# An antibody against an ArnR1-like winged helix protein

The antibody Fv studied here covered a patch of helices, loops and a little strand on its target, an archaeal ArnR1-like winged helix-turn-helix domain-containing protein. Heavy CDR2 lay against a largely nonpolar surface, heavy CDR3 reached a neighboring loop, and the light chain met basic side chains on a helix.

Target sequence: MDEGFILANKFRRVIFDELVSGETDIKRIWKKNRMIPRVAQRIIDEFISGGIVEKKGNTYVFTEEGKKLVETIGK

Starting design: VH: QVQLVQSGAEVKKPGASVKVSCKAFGYTFTSHVIHWVRQAPGQGLEWVGWINPFVNVTNYAQKFQGRVTMTRDTSISTAYMELSRLRSDDTAVYYCARLAKSGHGLEIWGQGTMVTVSS VL: DIQMTQSPSSVSASVGDRVTIACRASESISDSLNWYQQRPGKAPQLLIYAADSLQSGVPSRFSGSGSGTDFTLTINSLQPEDFATYYCQQYYRTPYTFGGGTKLEIK

Here is the predicted structure of the unmutated complex.
């Protein structure tokens, strides 16, 4: 998964940036950002499938691969 | 015992820079975002910014943009805040605080570092 | 920036009293509001997060309510250790602004 995949979609970018800020709860992310829950869940599933995010209990956190992608996007 | 321990008080002249350290104990340092908050004598709390130590990303309040730099050294579980071009109204206690893993609230605070800027 | 207005700025009360402190946001912040207690000479301590959720280890006499723009912190049956300054903070959008504080003094 590369930075182009994330930057090409506003909702992907929103979820990505919320995770960078330390938010780990997808329900709070979709409520705050007025997203359809199914859309938000699909995006987080894409991040998991792409290997940049993992689920730990009820939280979502970056993997080491995800960390490298954040560094690339951040410049 | 989870705690954040900050560096000692600093006295600086206008135009100088200060770098405050915040060492984490008792938890995995990279698992939590660190916020910096300041409090001028007799005044309220003011948010300065945060650093995510896992991904090394920062976010600063606009009024500090260009003067503040937040960094970390994960090998010693330490966050830093550097403020440059100091002026007298930067005199404050500077706190580091750990964001809860849930992303809600600053649950653990350092003891604070007094920075005094005087001519 | 989201402005956070606290009222009152100070209040005098007696042990055993019930006190309510208000916090108003200049725009909707949903439930993204924290309450902190700061005793003289000490770092702040988290009391309430997400407007109404009690932080672990905080006595049940503290409660929070509200959503959108209007929020309250209620302290039932004040204790001597509750005499401190209280701050709200929004964490909806950066910068994560604080209210001006409410100083609770013994009468």
């Amino acid at each position: 998964m590369d930075e182009g995949f994330i930057l090409a979609n506003k909702f992907r970018r929103v979820i990505f940036d919320e995770l960078v800020s330390g938010e780990t709860d997808i329900k709070r992310i979709w409520k705050k950002n007025r997203m359809i829950p199914r859309v938000a869940q699909r995006i987080i599933d894409e991040f998991i499938s792409g290997g940049i995010v993992e689920k730990k209990g009820n939280t979502y956190v970056f993997t080491e691969e995800g960390k490298k992608l954040v560094e690339t996007i951040g410049k | 015992q989870v705690q954040l321990v900050q560096s000692g008080a600093e006295v600086k002249k206008p135009g100088a820079s200060v770098k405050v350290s915040c060492k984490a104990f008792g938890y995995t340092f990279t698992s939590h975002v660190i916020h910096w908050v300041r409090q001028a004598p007799g005044q309220g709390l003011e948010w300065v910014g945060w650093i995510n130590p896992f991904v090394n990303v920062t976010n600063y309040a606009q009024k500090f943009q260009g003067r503040v730099t937040m960094t970390r050294d994960t090998s010693i579980s330490t966050a830093y805040m550097e403020l440059s071009r100091l002026r007298s109204d930067d005199t404050a206690v500077y706190y580091c605080a750990r964001l809860a893993k849930s992303g809600h609230g600053l649950e653990i605070w350092g003891q604070g570092t007094m920075v005094t800027v005087s001519s | 920036d989201i402005q956070m207005t606290q009222s009152p700025s100070s209040v005098s009360a007696s042990v055993g009293d019930r006190v309510t402190i208000a916090c108003r946001a200049s725009e909707s912040i949903s439930d993204s509001l924290n309450w902190y207690q700061q005793r003289p000479g000490k770092a702040p301590q988290l009391l309430i997060y997400a407007a109404d959720s009690l932080q672990s280890g905080v006595p049940s006499r503290f409660s929070g309510s509200g959503s959108g723009t209007d929020f309250t912190l209620t302290i039932n049956s004040l204790q001597p250790e509750d005499f401190a300054t209280y701050y709200c903070q929004q964490y909806y959008r950066t910068p994560y602004t604080f209210g001006g504080g409410t100083k609770l003094e013994i009468k």

All structures and changes in binding described here were computed, and none was measured. Numbering runs sequentially along each chain. Antibody residues are marked heavy or light, and unmarked residues belong to the target. Each round was compared with the working design, the best variant up to that point.

## Round 1: Heavy Asn52Phe

Heavy Asn52, in CDR2, hydrogen-bonded to the backbone of target Val20. Replacing it with phenylalanine was expected to hurt binding severely. No reliable model of the complex emerged, but a phenyl ring cannot supply that bond and may also have crowded the site.

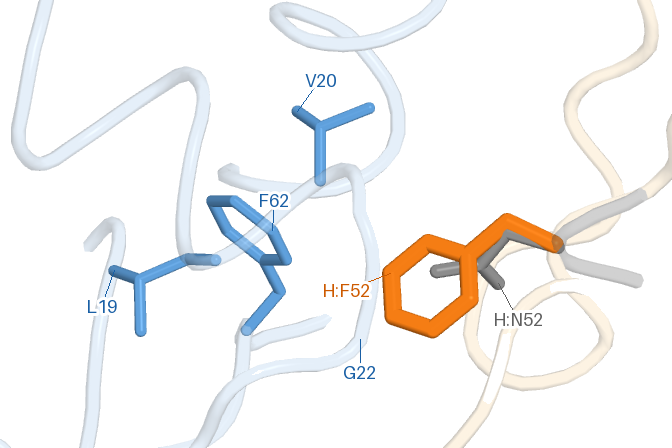
Heavy Asn52Phe is shown near target Leu19, Val20, Gly22 and Phe62, with the old side chain gray, the new one orange and target residues blue. Here and below, any dashes link polar atoms that lie close in one sampled model; only those that persist from model to model count as bonds in the text.

## Round 2: Heavy Val55Gln

Heavy Val55, also in CDR2, rested against target Phe62, Lys67 and Val70. Glutamine here was expected to hurt badly, and the variant's placement was uncertain. A polar amide probably suited this patch poorly, since burying it means shedding water without an obvious hydrogen-bond partner in return.

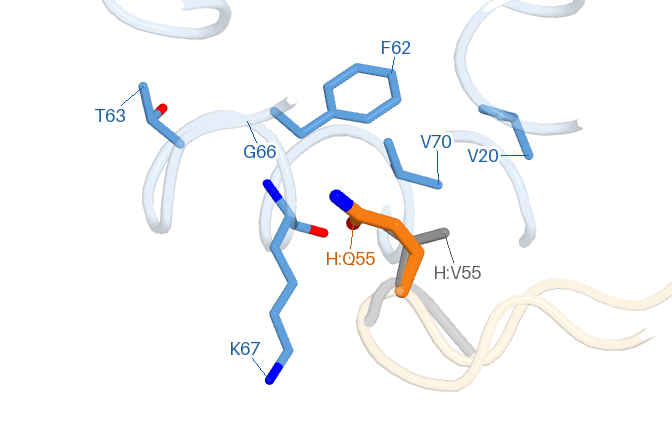
Heavy Val55Gln is overlaid on the working design's pose, near target Val20, Phe62, Lys67 and Val70.

## Round 3: Heavy Trp50Asn

Heavy Trp50 of CDR2 covered target Val20 and Ser21. The substitution to asparagine was expected to hurt greatly. The new contacts could not be established, although a small amide seemed unlikely to replace the broad surface of an indole ring.

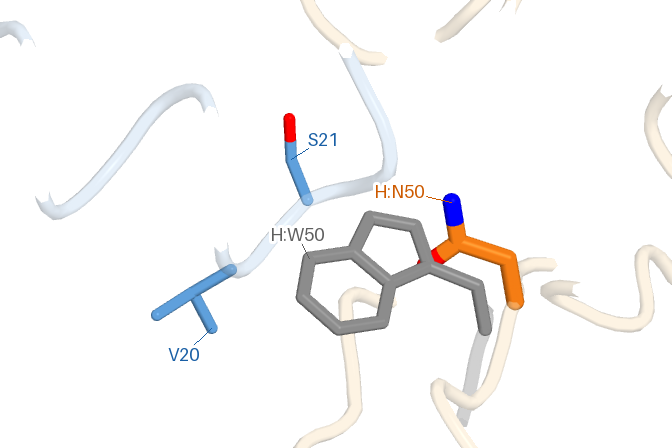
Heavy Trp50Asn appears beside target Val20 and Ser21.

## Round 4: Light Ser32Asn

In CDR1, light Ser32 formed a hydrogen bond with target Arg28. Asparagine was expected to help, and it entered the working design. It bonded to the same arginine, so the contacts alone did not explain the gain. Its longer side chain may have met the guanidinium group with better geometry.

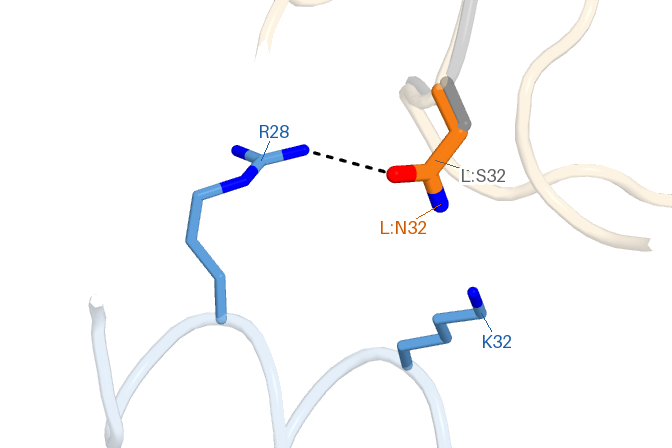
Light Ser32Asn is shown with target Arg28 and Lys32.

## Round 5: Heavy Val55Tyr

Heavy Val55 now touched target Lys67 and Val70. Putting tyrosine in its place was expected to hurt severely, and left no dependable bound structure. The long, rigid ring and its hydroxyl were probably more than this space could accommodate.

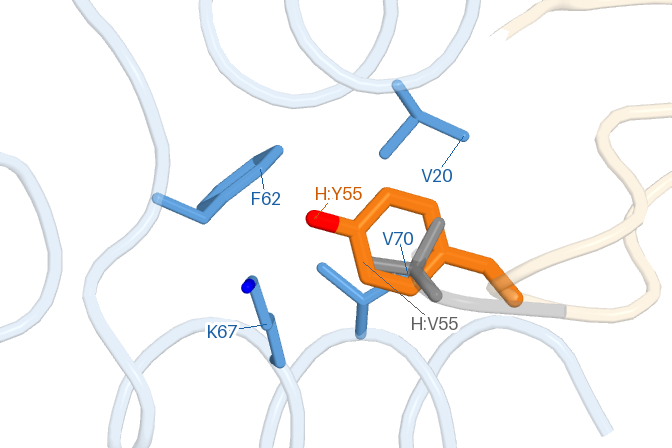
Heavy Val55Tyr appears among target Val20, Phe62, Lys67 and Val70.

## Round 6: Heavy Asn52Phe

With light Asn32 in place, heavy Asn52 still bonded to the backbone of target Val20. Phenylalanine was again expected to hurt badly, with no clear docking arrangement. The light-chain substitution apparently could not offset the loss of this amide.

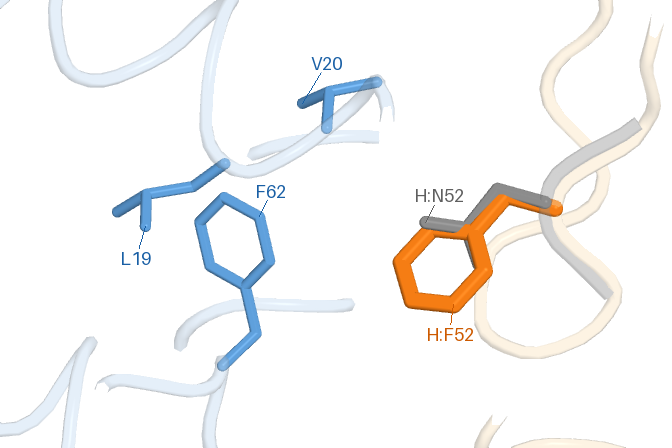
Heavy Asn52Phe is superimposed on the working design's pose, beside target Leu19, Val20 and Phe62.

## Round 7: Heavy Val55Leu + light Tyr91Asp

Heavy Val55, which contacted target Lys67 and Val70, became leucine. Light Tyr91 of CDR3, which only grazed target Arg28 and Lys32, became aspartate. Together they were expected to help, and both were carried forward.

Heavy Leu55 reached target Val20 and Phe62 as well as Lys67 and Val70. Light Asp91 merely brushed Lys32, while heavy His104 gained a hydrogen bond to target Glu23. Leucine may have filled the nonpolar patch better, and aspartate may have suited its basic surroundings, but neither substitution was tested alone.

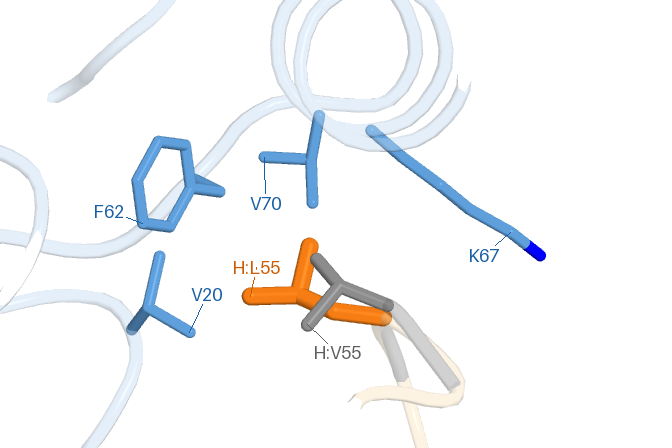
Heavy Val55Leu is shown with target Val20, Phe62, Lys67 and Val70.

## Round 8: Heavy Leu99Met

Heavy Leu99, in CDR3, lay against target Gly22. Methionine was expected neither to help nor to hurt appreciably, so leucine stayed.

The new side chain also rested on Gly22, suggesting an even exchange of nonpolar groups. Elsewhere, light Asp91 gained a salt bridge to target Arg28 and a backbone hydrogen bond to Lys32, and the backbone of heavy Phe54 bonded to Lys67. These additions brought no clear predicted benefit.

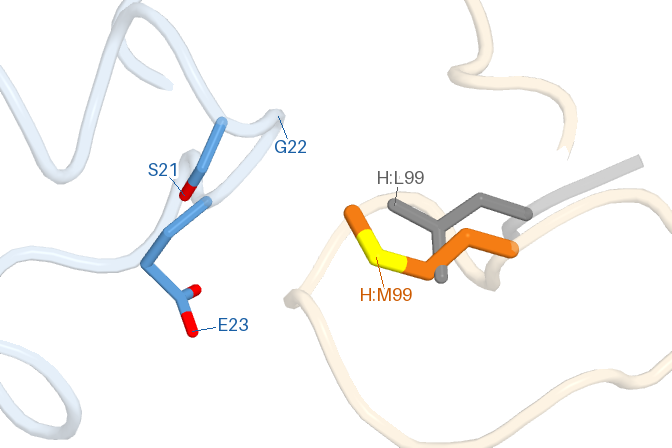
Heavy Leu99Met appears beside target Ser21, Gly22 and Glu23.

## Round 9: Heavy Asn52Trp

Tryptophan replaced heavy Asn52, the hydrogen-bond partner of the target's Val20 backbone. This was expected to hurt greatly, and the complex could not be modelled with confidence. As with phenylalanine, a bulky ring probably could not fit where a compact amide approached the main chain.

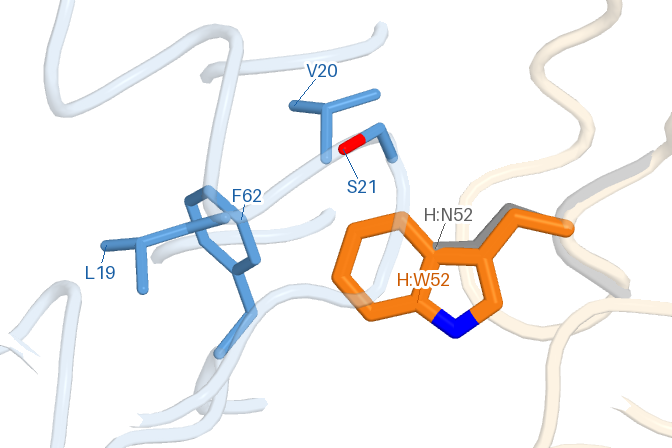
Heavy Asn52Trp is overlaid on the working design's pose, near target Leu19, Val20, Ser21 and Phe62.

## Round 10: Heavy Phe54Asp

The ring of heavy Phe54, in CDR2, spread across target Phe62, Thr63, Glu64 and Lys67. Aspartate was expected to hurt and was not kept.

Heavy Asp54 lay against Lys67 and formed a salt bridge with it, and the like charge of heavy framework Arg72 was no longer close to that lysine. However, the packing against Phe62 through Glu64 disappeared, which probably outweighed the improved charge pairing.

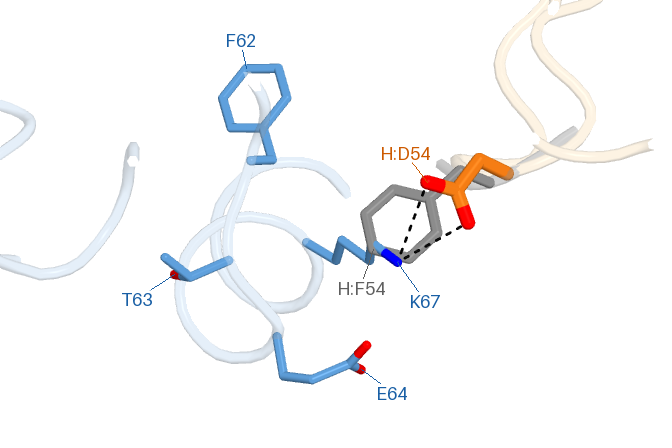
Heavy Phe54Asp is shown with target Phe62, Thr63, Glu64 and Lys67.

## Round 11: Heavy Leu99Gln

Heavy Leu99 made a nonpolar contact with target Gly22. Changing it to glutamine was expected to help greatly, and this variant became the working design.

Heavy Gln99 hydrogen-bonded to the backbone of target Ser21. Heavy Lys101 gained a bond between its main chain and that of Thr24, heavy Ser102 bonded to Asp25, and the heavy Phe54 backbone bonded to Lys67. Heavy His104 lost its contacts with Glu23 and Arg28. The amide likely satisfied a backbone group that neither leucine nor methionine could, settling heavy CDR3 along the target loop.

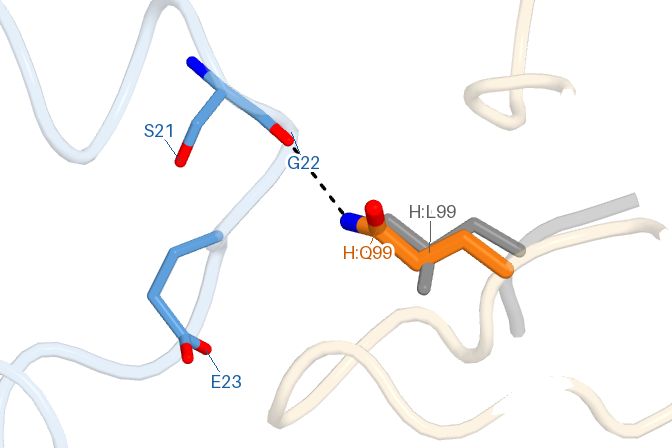
Heavy Leu99Gln appears next to target Ser21, Gly22 and Glu23.

## Round 12: Heavy Phe54Gln + heavy Ser102Arg

Heavy Phe54 covered target Phe62 through Glu64 and Lys67, while heavy Ser102 hydrogen-bonded to target Asp25. Replacing them with glutamine and arginine, respectively, was expected to hurt, and neither was retained.

Heavy Gln54 bonded to the Phe62 backbone and kept its own backbone bond to Lys67, but its packing shrank to that lysine. Heavy Arg102 lay against Asp25 in a salt bridge. Losing the ring was a plausible cause, though the two effects could not be separated.

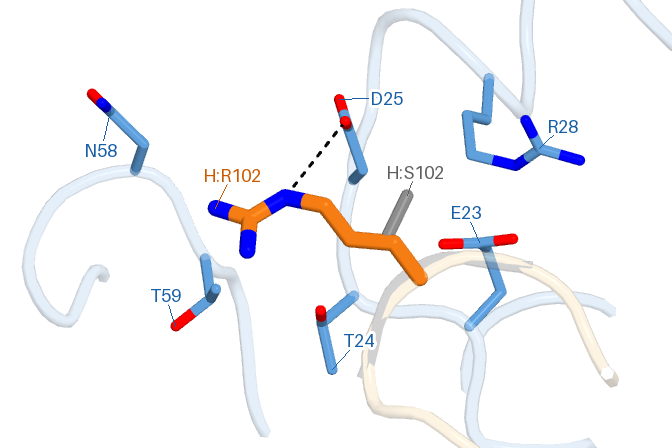
Heavy Ser102Arg is shown near target Glu23, Thr24, Asp25 and Arg28.

## Round 13: Heavy Gln99Gly

Heavy Gln99 held the backbone of target Ser21 through a hydrogen bond. Cutting it back to glycine was expected to hurt severely.

Heavy Gly99 made no lasting contact. The bonds from the heavy Gly103 backbone to Glu23 and from heavy His104 to Ser21 also vanished, although light Asp91 gained a backbone bond to Lys32. Glycine probably both removed an anchor and loosened heavy CDR3.

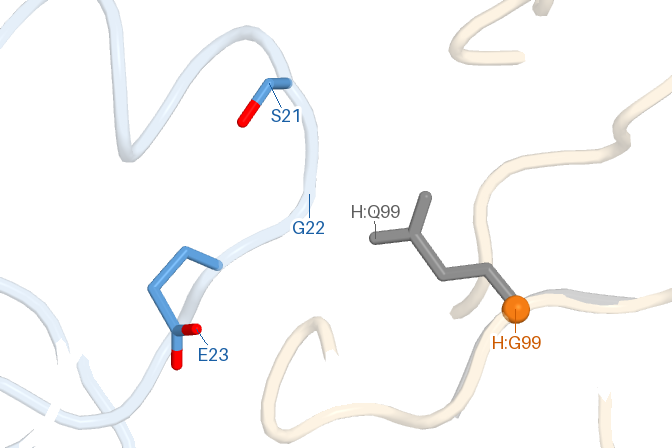
Heavy Gln99Gly appears with target Ser21, Gly22 and Glu23.

## Round 14: Heavy Phe54Leu

Heavy Phe54 spanned target Phe62 through Glu64 and Lys67, with a backbone bond to that lysine. Leucine was expected to hurt, so phenylalanine remained.

Heavy Leu54 kept only the packing against Lys67, and heavy Arg72 was again no longer near that residue's charge. Hydrophobicity alone seemed insufficient, suggesting that the ring's broad, flat shape mattered.

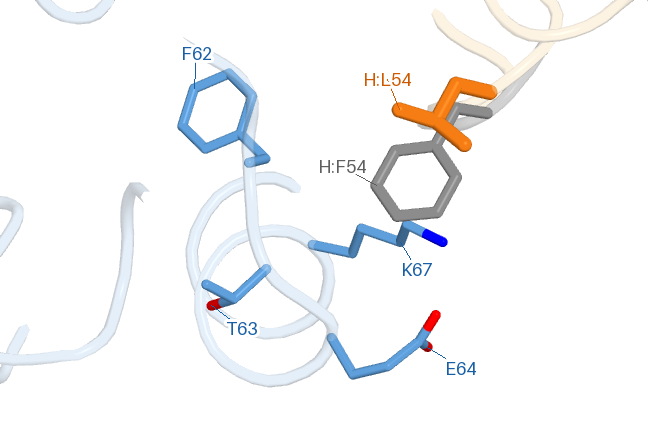
Heavy Phe54Leu is shown beside target Phe62, Thr63, Glu64 and Lys67.

## Round 15: Heavy Lys101Leu

Heavy Lys101 used its backbone to hydrogen-bond with target Thr24. Leucine was expected to make little difference and was not adopted. The same bonds persisted, probably because they depended more on the path of the loop than on this side chain.

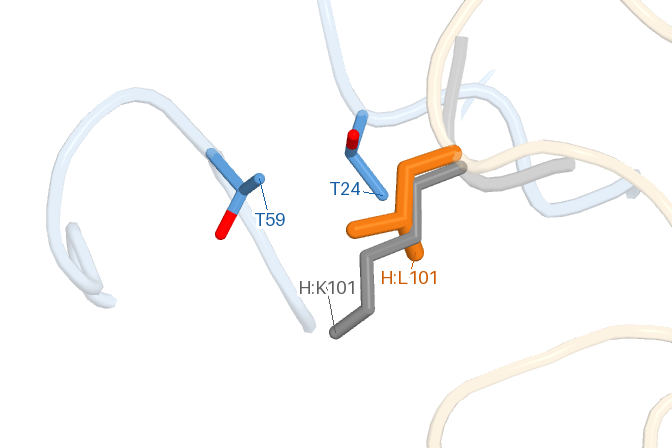
Heavy Lys101Leu appears near target Thr24 and Thr59.

## Round 16: Heavy Val33Thr + light Ser30Thr

A CDR1 residue in each chain became threonine: heavy Val33, which skimmed target Ser21 and Gly22, and light Ser30, which scarcely reached target Lys31. Binding was expected to stay about the same, and the working design stood.

Heavy Thr33 bonded to the Ser21 backbone, light Thr30 rested on target Arg34, and the light Asp91 backbone bonded to Lys32. The new bonds may only have repaid the cost of displacing water, or the substitutions may have offset each other.

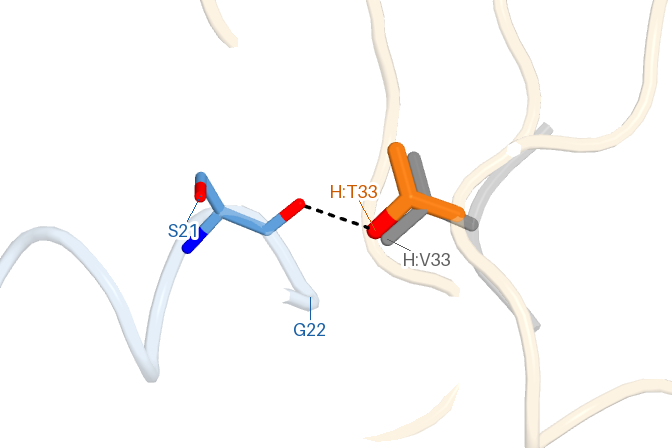
Heavy Val33Thr is shown with target Ser21 and Gly22.

## The final design and what the predictions favored

The best design came from round 11 and carried light Ser32Asn + light Tyr91Asp + heavy Val55Leu + heavy Leu99Gln. It was predicted to bind far better than the start, with a confidently modelled interface.

Final design: VH: QVQLVQSGAEVKKPGASVKVSCKAFGYTFTSHVIHWVRQAPGQGLEWVGWINPFLNVTNYAQKFQGRVTMTRDTSISTAYMELSRLRSDDTAVYYCARQAKSGHGLEIWGQGTMVTVSS VL: DIQMTQSPSSVSASVGDRVTIACRASESISDNLNWYQQRPGKAPQLLIYAADSLQSGVPSRFSGSGSGTDFTLTINSLQPEDFATYYCQQDYRTPYTFGGGTKLEIK

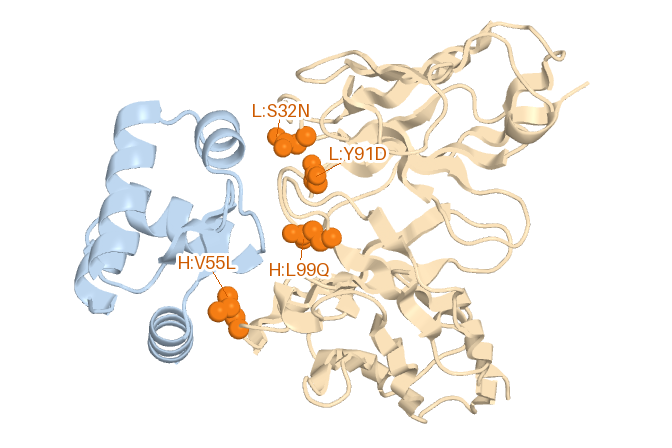
The whole final complex is shown with the target pale blue, the antibody pale orange and the side chains that differ from the start as orange spheres.

Around target Val20, Phe62, Lys67 and Val70, the predictions favored a closely fitted heavy CDR2. This meant broad aromatic rings at heavy 50 and 54, a compact amide at heavy 52 to reach the target backbone, and a modest aliphatic side chain at heavy 55. They disfavored shrinking heavy 50 to asparagine, giving up the ring at heavy 54, placing rings at heavy 52, or using polar or bulky residues at heavy 55.

Along target Ser21 through Asp25, they favored hydrogen bonding from heavy CDR3, especially glutamine at heavy 99 over a nonpolar side chain or glycine. Backbone bonds from heavy 101 and 103 and polar side chains at heavy 102 and 104 completed this contact.

Facing target Arg28, Lys31 and Lys32, the favored light chain was polar and acidic. Light Asn32 and light Asp31 met the positive charges, light Tyr92 lay against Lys32, and light Asp91 sat nearby with its own contribution unresolved. Across the interface, added hydrogen bonds or salt bridges did not guarantee a predicted gain, particularly when they came at the expense of aromatic packing.